A lone tryptophan sits on a strand of small ribosomal subunit protein uS11c, within the surface that a 73-residue, three-helix minibinder is modelled to cover. Neighbouring strands, loops and stretches of helix make up the rest of the site.

Target sequence: MKKSKRTDRKGSIHIQSTFNNTLITVSDAQGACVCWSSAGLVGFKGAKKGTPFAAGMAAEKVAQLAKDQGMKQVDVFVKGPGAGRETAIRALEAAGLQITSIQDVTGIPHNGCRPPKRRRV

Starting binder sequence: GPSGAEAEREYREFLELRGIFLETLPEMREYVRENLAPKTVESWDRRIDRMERLAEAARNKEEVERLIEEFHQ

The predicted pose of the binder on its target:
């Protein structure tokens, strides 16, 4: 069992969606990974790993893990074209996390340069 | 007989799970390098390298499942 410590009330969730898999990762404000899951590992029975259903299951799993550590609000960052990203977002909200923003970051580096001011989605 | 068919099915499930895990690790490495603090990236790179080596050496589905659980810690 992972030793559960409280994390910040607000964090970030990255959804990396490809045609084959959806990887969902949770970060705190300090740039540490809090938890993660993937559609492939949740539904590892082959052809189902890329489905929206498996992505939703992975999102539900990480949402519960994040909530267990005290996280309540998240900014969501979505990358890639896969079919599971919308279902993952819905599952995060259904699991009880408050989504404060959603941003499509396909092709945008996060940790290199400060971007100019931009409009958010 | 049935035990031979079941052993073959168990082996195919092992290969599939190991393959999924080995595919997931480079995606996780990309996330780490793009999004986590630089001081944690080196530690995650080593952790991922170790999981790749152990997954490649795994002999059955149970061993892969244990690695996946450990990697979630």
């Amino acid at each position: 069992m992972k030793k559960s410590k409280r994390t910040d009330r607000k964090g970030s969730i990255h959804i990396q969606s490809t045609f084959n898999n959806t990887l969902i990762t949770v970060s705190d404000a300090q740039g540490a990974c809090v938890c993660w899951s993937s559609a492939g590992l949740v539904g590892f029975k082959g052809a189902k790993k890329g489905t929206p259903f498996a992505a939703g299951m992975a999102a539900e799993k990480v949402a519960q893990l994040a909530k267990d550590q005290g996280m309540k609000q998240v900014d969501v960052f979505v990358k890639g074209p896969g079919a599971g990203r919308e279902t993952a977002i819905r599952a995060l909200e259904a699991a009880g996390l408050q989504i404060t923003s959603i941003q499509d970051v396909t092709g945008i580096p996060h940790n290199g340069c400060r971007p100019p001011k931009r409009r958010r989605v | 007989g049935p035990s031979g068919a079941e052993a073959e099915r168990e082996y195919r499930e092992f290969l599939e799970l190991r393959g999924i895990f080995l595919e997931t690790l480079p995606e996780m490495r990309e996330y780490v390098r793009e999004n986590l603090a630089p001081k944690t990236v080196e530690s995650w790179d080593r952790r991922i390298d170790r999981m790749e080596r152990l997954a490649e050496a795994a002999r059955n589905k149970e061993e892969v499942e244990r690695l996946i659980e450990e990697f979630h810690q």

All structures here come from a model, and every effect on binding is predicted by assessing those structures, with nothing measured. Each round makes one replacement in the parent sequence, meaning the best binder up to that point, and compares the two.

## Round 1: position 16

How does Glu16Tyr, in the binder's first helix, fare?

It scores below the parent sequence and is dropped. The glutamate only grazes target Phe44, and the tyrosine variant cannot be placed reliably on the target, so the contacts leave the decline unexplained.

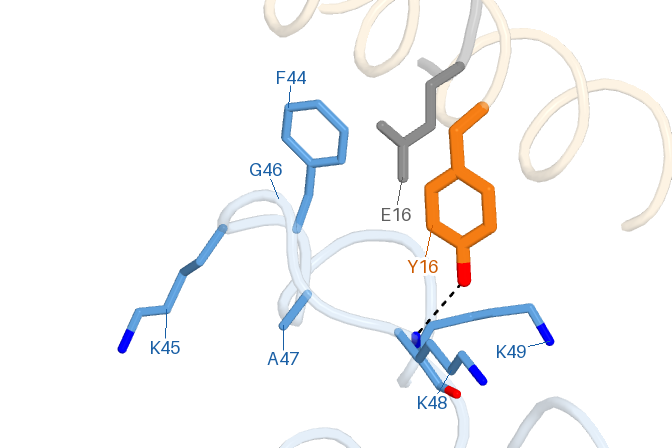
Glu16Tyr is shown near target Phe44 and Lys49, with the old side chain gray, the new one orange and target residues blue. Only one of the repeated predictions is pictured each time, with dashes for its possible hydrogen bonds; some don't hold up in repeat predictions, and the text doesn't count them.

## Round 2: position 16

What happens with Glu16Phe, which offers the ring without the hydroxyl?

This variant also scores below the parent sequence, so Glu16 stays. No dependable model shows what replaces its light touch on target Phe44. Taken together, the two aromatic results suggest that charge or flexibility suits this spot better than a ring.

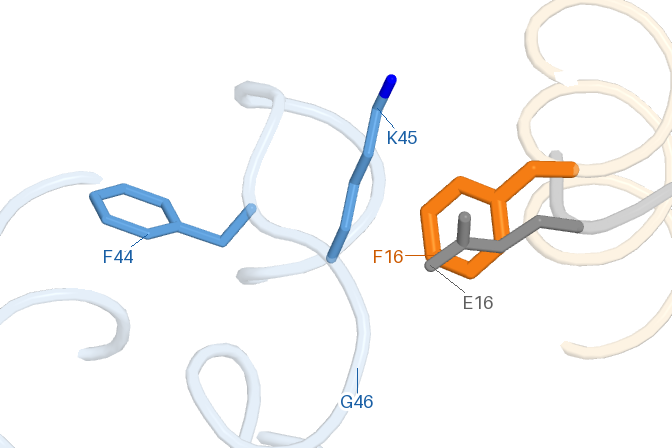
Glu16Phe is shown beside target Phe44, Lys45 and Gly46.

## Round 3: position 40

What does Thr40Tyr do in the binder's second helix?

It scores far above the parent sequence and is carried forward. Threonine hardly reaches target Gly31, whereas tyrosine lies against both Gly31 and Ala32. These loop residues have little or no side chain, so a broad ring can probably settle close to their backbone and cover surface that threonine leaves open.

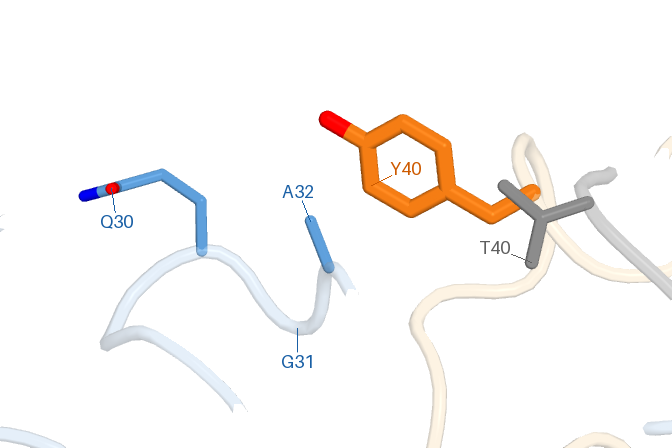
Thr40Tyr is shown with target Gln30, Gly31 and Ala32.

## Round 4: position 27

Where does Glu27Thr, in the first helix, leave the design?

The design scores far below the parent sequence, and the replacement is discarded. Binder Glu27 makes a backbone hydrogen bond to target Gln16. Threonine rests against target Gln16 and Leu23 but lacks that bond. Its side chain branches close to the backbone, which tends to disfavor helices and may disturb the local geometry.

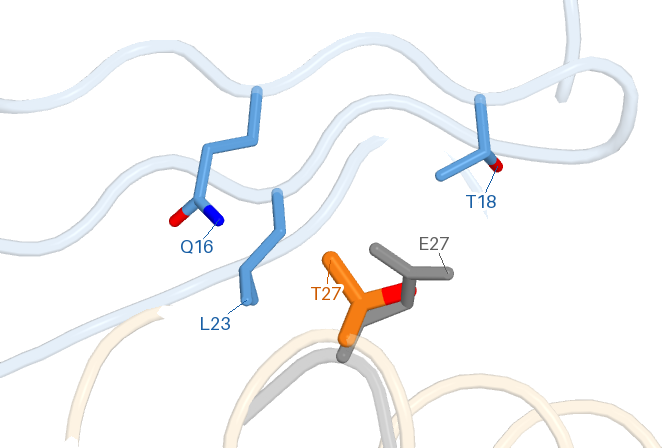
Glu27Thr appears with target Gln16, Thr18 and Leu23.

## Round 5: position 72

Does His72Tyr, in the third helix, change the picture?

It scores about level with the parent sequence, which keeps His72. Histidine leans on target Trp36 and hydrogen bonds to its backbone. Tyrosine still touches Trp36 but bonds to target Lys61 instead, in what looks like an even trade.

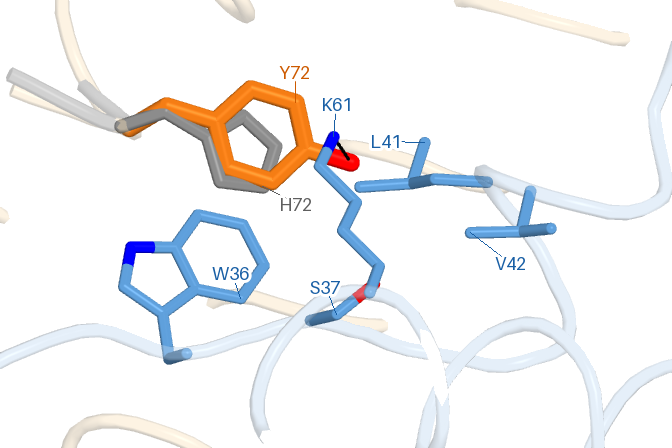
His72Tyr is drawn with target residues including Trp36 and Lys61.

## Round 6: position 36

What follows from Leu36Gly, in the loop after the binder's first helix?

The variant scores far below the parent sequence and is set aside. Leucine nestles against target Gly31, Ala32 and Cys33, while glycine keeps only a faint contact with Gly31. Removing the side chain likely uncovers this patch and may also loosen the binder's loop.

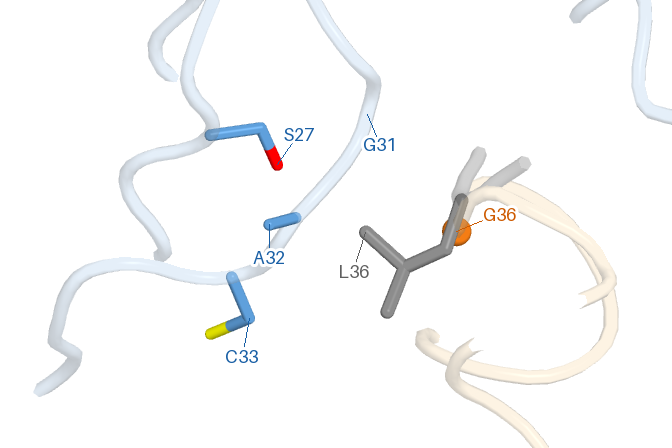
Leu36Gly is shown with target Ser27, Gly31, Ala32 and Cys33.

## Round 7: position 27

How does the first helix take Glu27Met?

The result scores above the parent sequence, so Met27 is carried forward alongside Tyr40. Methionine preserves the backbone hydrogen bond to target Gln16 and adds packing against target Gln16, Asn21 and Leu23. Unlike threonine, it is unbranched and comfortable in a helix, which may let it gain nonpolar contact without giving up the bond.

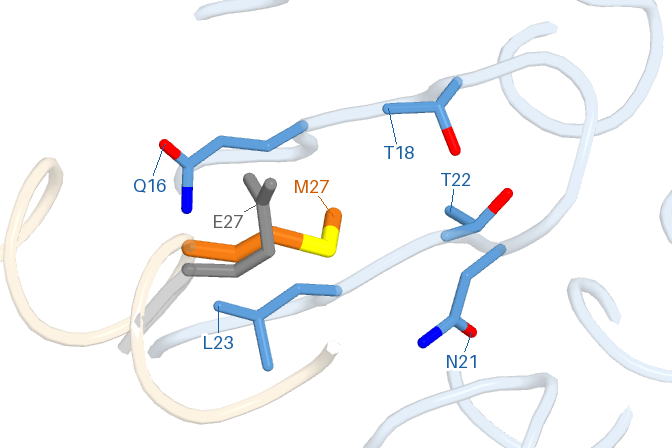
Glu27Met appears among target Gln16, Thr18, Asn21 and Leu23.

## Round 8: position 36

What is the effect of Leu36Phe in the binder's loop?

It scores far below the parent sequence, and leucine remains. Whereas leucine fits against target Gly31, Ala32 and Cys33, the phenylalanine variant yields no trustworthy bound arrangement. Hydrophobic character alone seems insufficient, though a poor fit for the rigid ring is only a guess.

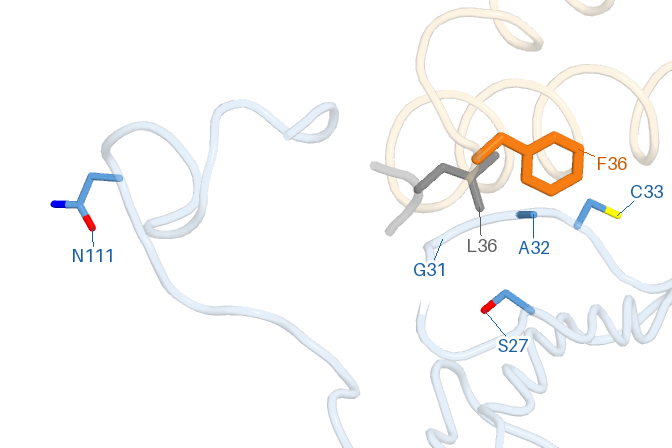
Leu36Phe is drawn near target Gly31, Ala32 and Cys33.

## Round 9: position 24

How does Thr24Leu, in the first helix, compare?

The two versions score roughly alike, and the parent sequence is retained. Threonine hydrogen bonds to target Asn21. Leucine instead meets target Trp36 and Leu41, while binder Met27 picks up a contact with target Thr18. The added packing plausibly offsets the lost bond.

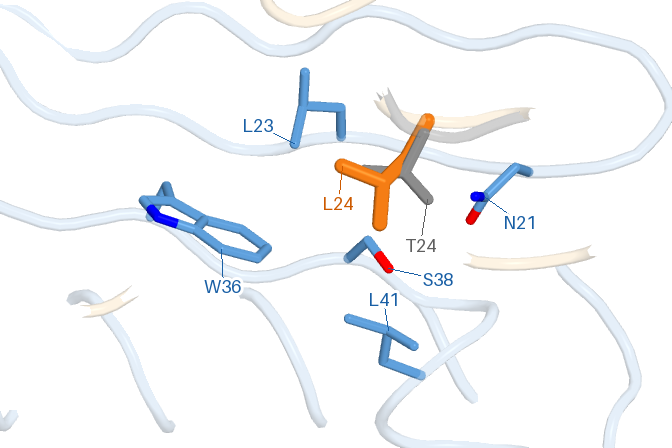
Thr24Leu is shown with target Asn21, Trp36 and Leu41.

## Round 10: position 31

What comes of Tyr31Phe, which removes a hydroxyl from the first helix?

It scores about the same as the parent sequence and is not adopted. Either ring lies against target His14, Thr25 and Cys33. The tyrosine's hydrogen bond to target Ser27 disappears, as does the contact between binder Met27 and target Asn21, so neither appears essential in this setting.

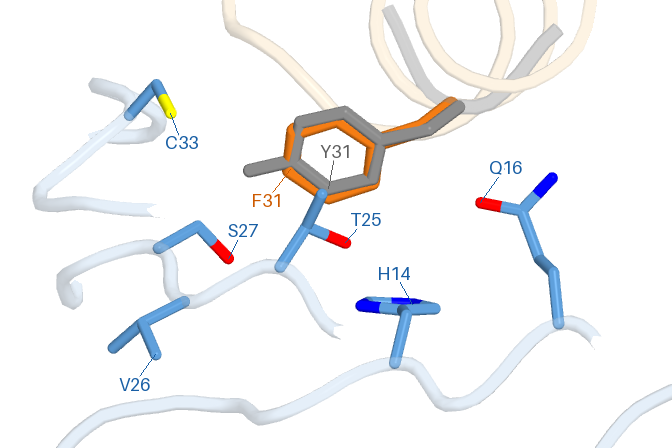
Tyr31Phe appears with target His14, Thr25, Ser27 and Cys33.

## Round 11: position 28

Where does Met28Tyr, also in the first helix, land?

It scores far below the parent sequence, which holds on to Met28. Methionine spans Leu23, Thr25 and Trp36 on the target's strands. With tyrosine, the binder's placement is too uncertain to interpret. A flexible nonpolar chain may follow this surface better than a stiff ring with a polar tip.

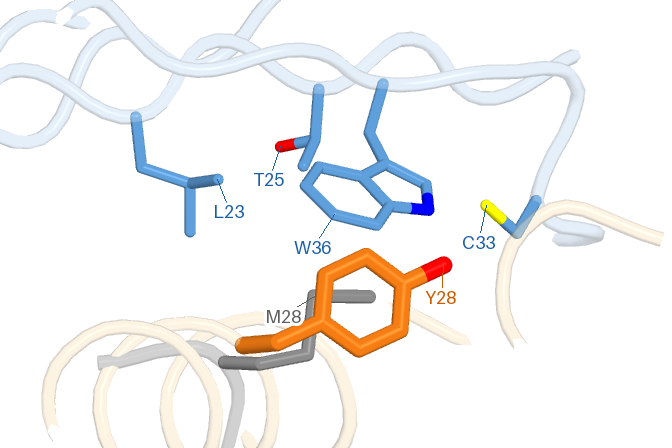
Met28Tyr is drawn with target Leu23, Thr25, Cys33 and Trp36.

## Round 12: position 30

What does Glu30Asn do in the first helix?

This replacement scores far below the parent sequence and is rejected. Glutamate forms a salt bridge with target Lys79, whereas the shorter, neutral asparagine merely brushes target Gln16. Loss of the charge pair is the likely cause, although length and charge change together here.

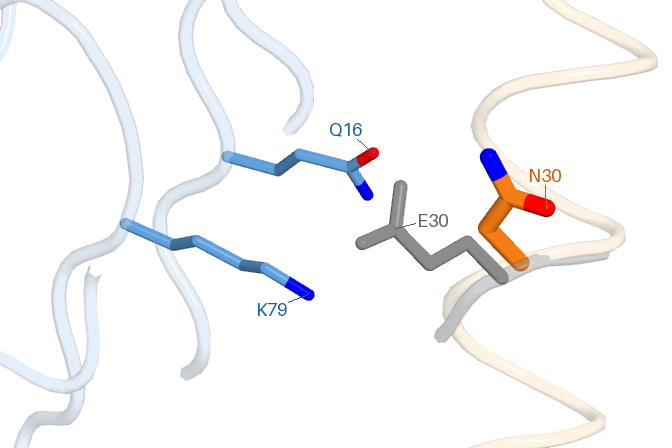
Glu30Asn is shown with target Gln16 and Lys79.

## Round 13: position 36

How does the binder's loop respond to Leu36Ser?

Serine scores far below the leucine of the parent sequence, which stays. Packing against target Gly31, Ala32 and Cys33 dwindles to a slight touch on Gly31. Binder Met28 also loses contact with target Thr25, and binder Phe71 loses its backbone hydrogen bond to target Trp36. Together with the glycine and phenylalanine results, this suggests that leucine's size and shape help seat the wider interface.

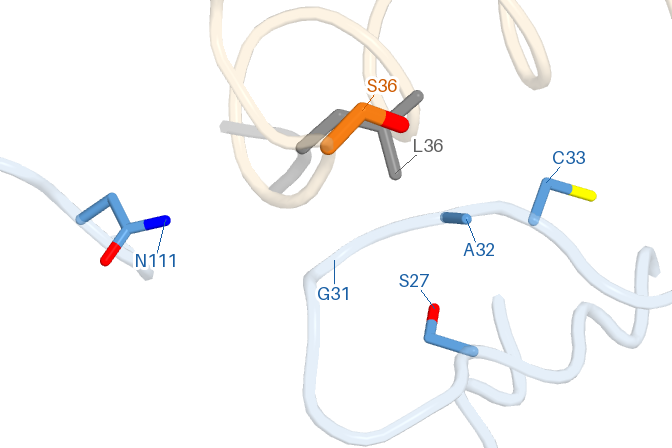
Leu36Ser appears near target Ser27, Gly31, Ala32 and Cys33.

## Round 14: position 31

What happens when Tyr31Glu puts a charge into the first helix?

The variant scores far below the parent sequence, so Tyr31 is kept. Glutamate touches and hydrogen bonds to target Gln16 and pairs with target Lys79, but gives up the tyrosine's contacts with target His14, Thr25, Ser27 and Cys33. Elsewhere, binder Glu16 loses a salt bridge it now makes with target Lys49, and binder Leu36 parts from target Ala32. Since phenylalanine is tolerated, ring packing is probably what the new polar contacts cannot replace.

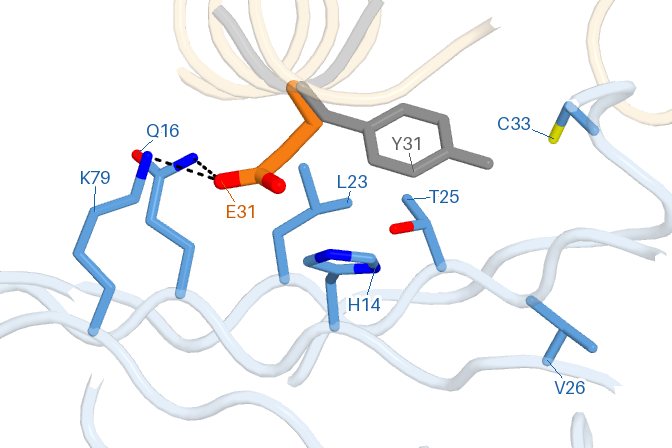
Tyr31Glu is drawn with target His14, Gln16, Thr25, Cys33 and Lys79.

## Round 15: position 35

How does Asn35Ala, at the end of the first helix, turn out?

It scores about even with the parent sequence, which is left unchanged. Asparagine both touches and hydrogen bonds to target His14, and alanine keeps just the touch. Binder Leu36 also loses its contact with target Gly31. The hydrogen bond seems to add little, perhaps because water can satisfy the same groups.

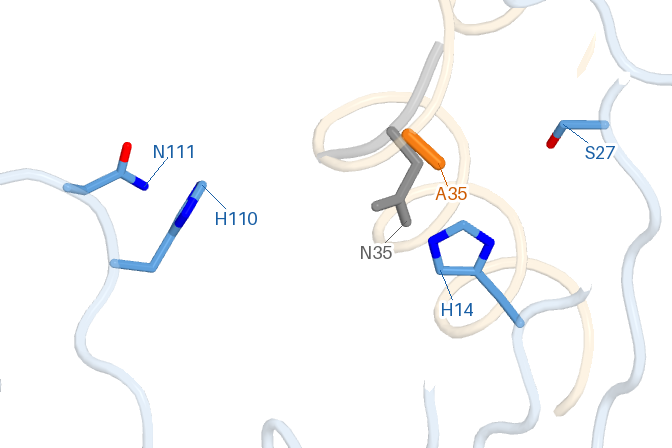
Asn35Ala is shown with target His14, Ser27, His110 and Asn111.

## Round 16: position 71

What results from Phe71Met in the third helix?

It scores far below the parent sequence and is not kept. Phenylalanine sits against target Trp36 and makes a backbone hydrogen bond to it. Methionine reaches target Trp36, Ser37 and Leu41 but lacks the bond. Binder Met27 also loses contact with target Asn21, binder Tyr31 its bond to target Ser27, and binder His72 its packing against target Trp36. The aromatic pairing may therefore help hold the whole binder in register.

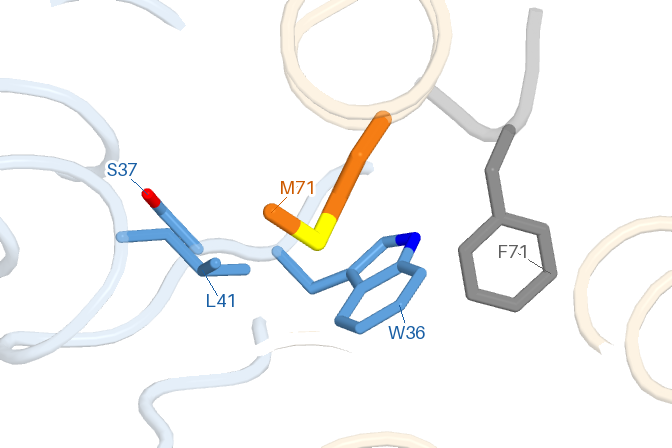
Phe71Met appears beside target Trp36, Ser37 and Leu41.

## What the target favors

The best design overall carries Thr40Tyr and Glu27Met. It scores far above the starting binder, and its interface is predicted with confidence.

Final binder sequence: GPSGAEAEREYREFLELRGIFLETLPMMREYVRENLAPKYVESWDRRIDRMERLAEAARNKEEVERLIEEFHQ

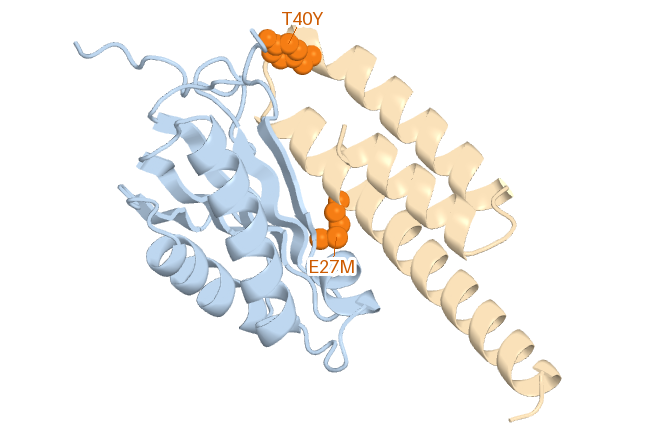
The final complex shows the target in pale blue and the binder in pale orange, with the side chains changed by Glu27Met and Thr40Tyr as orange spheres.

The predictions favor a binder that covers the target's strands and adjoining loop with well-fitted, largely nonpolar side chains. On the binder, that means flexible methionines at 27 and 28, an aromatic ring at 31 with or without its hydroxyl, leucine at 36 and tyrosine at 40. They also favor phenylalanine at binder position 71 against target Trp36, and glutamate at binder position 30 opposite target Lys79.

In the final model, binder Glu16 pairs with target Lys49 and rests against target Phe44. Binder Leu17, Ile20 and Ile68 cover the target helix bearing Leu41 and Phe44, binder Glu34 adds a second salt bridge to target Lys79, and binder Trp44 meets target Cys33, though no round tests these five positions.

Binder positions 24, 35 and 72 each accept the one alternative tried, without benefit. The predictions weigh against aromatic rings at binder positions 16, 28 and 36, glycine or serine at 36, threonine at 27, asparagine at 30, and trading the ring at 31 for glutamate or the ring at 71 for methionine, even where the new side chain makes fresh contacts.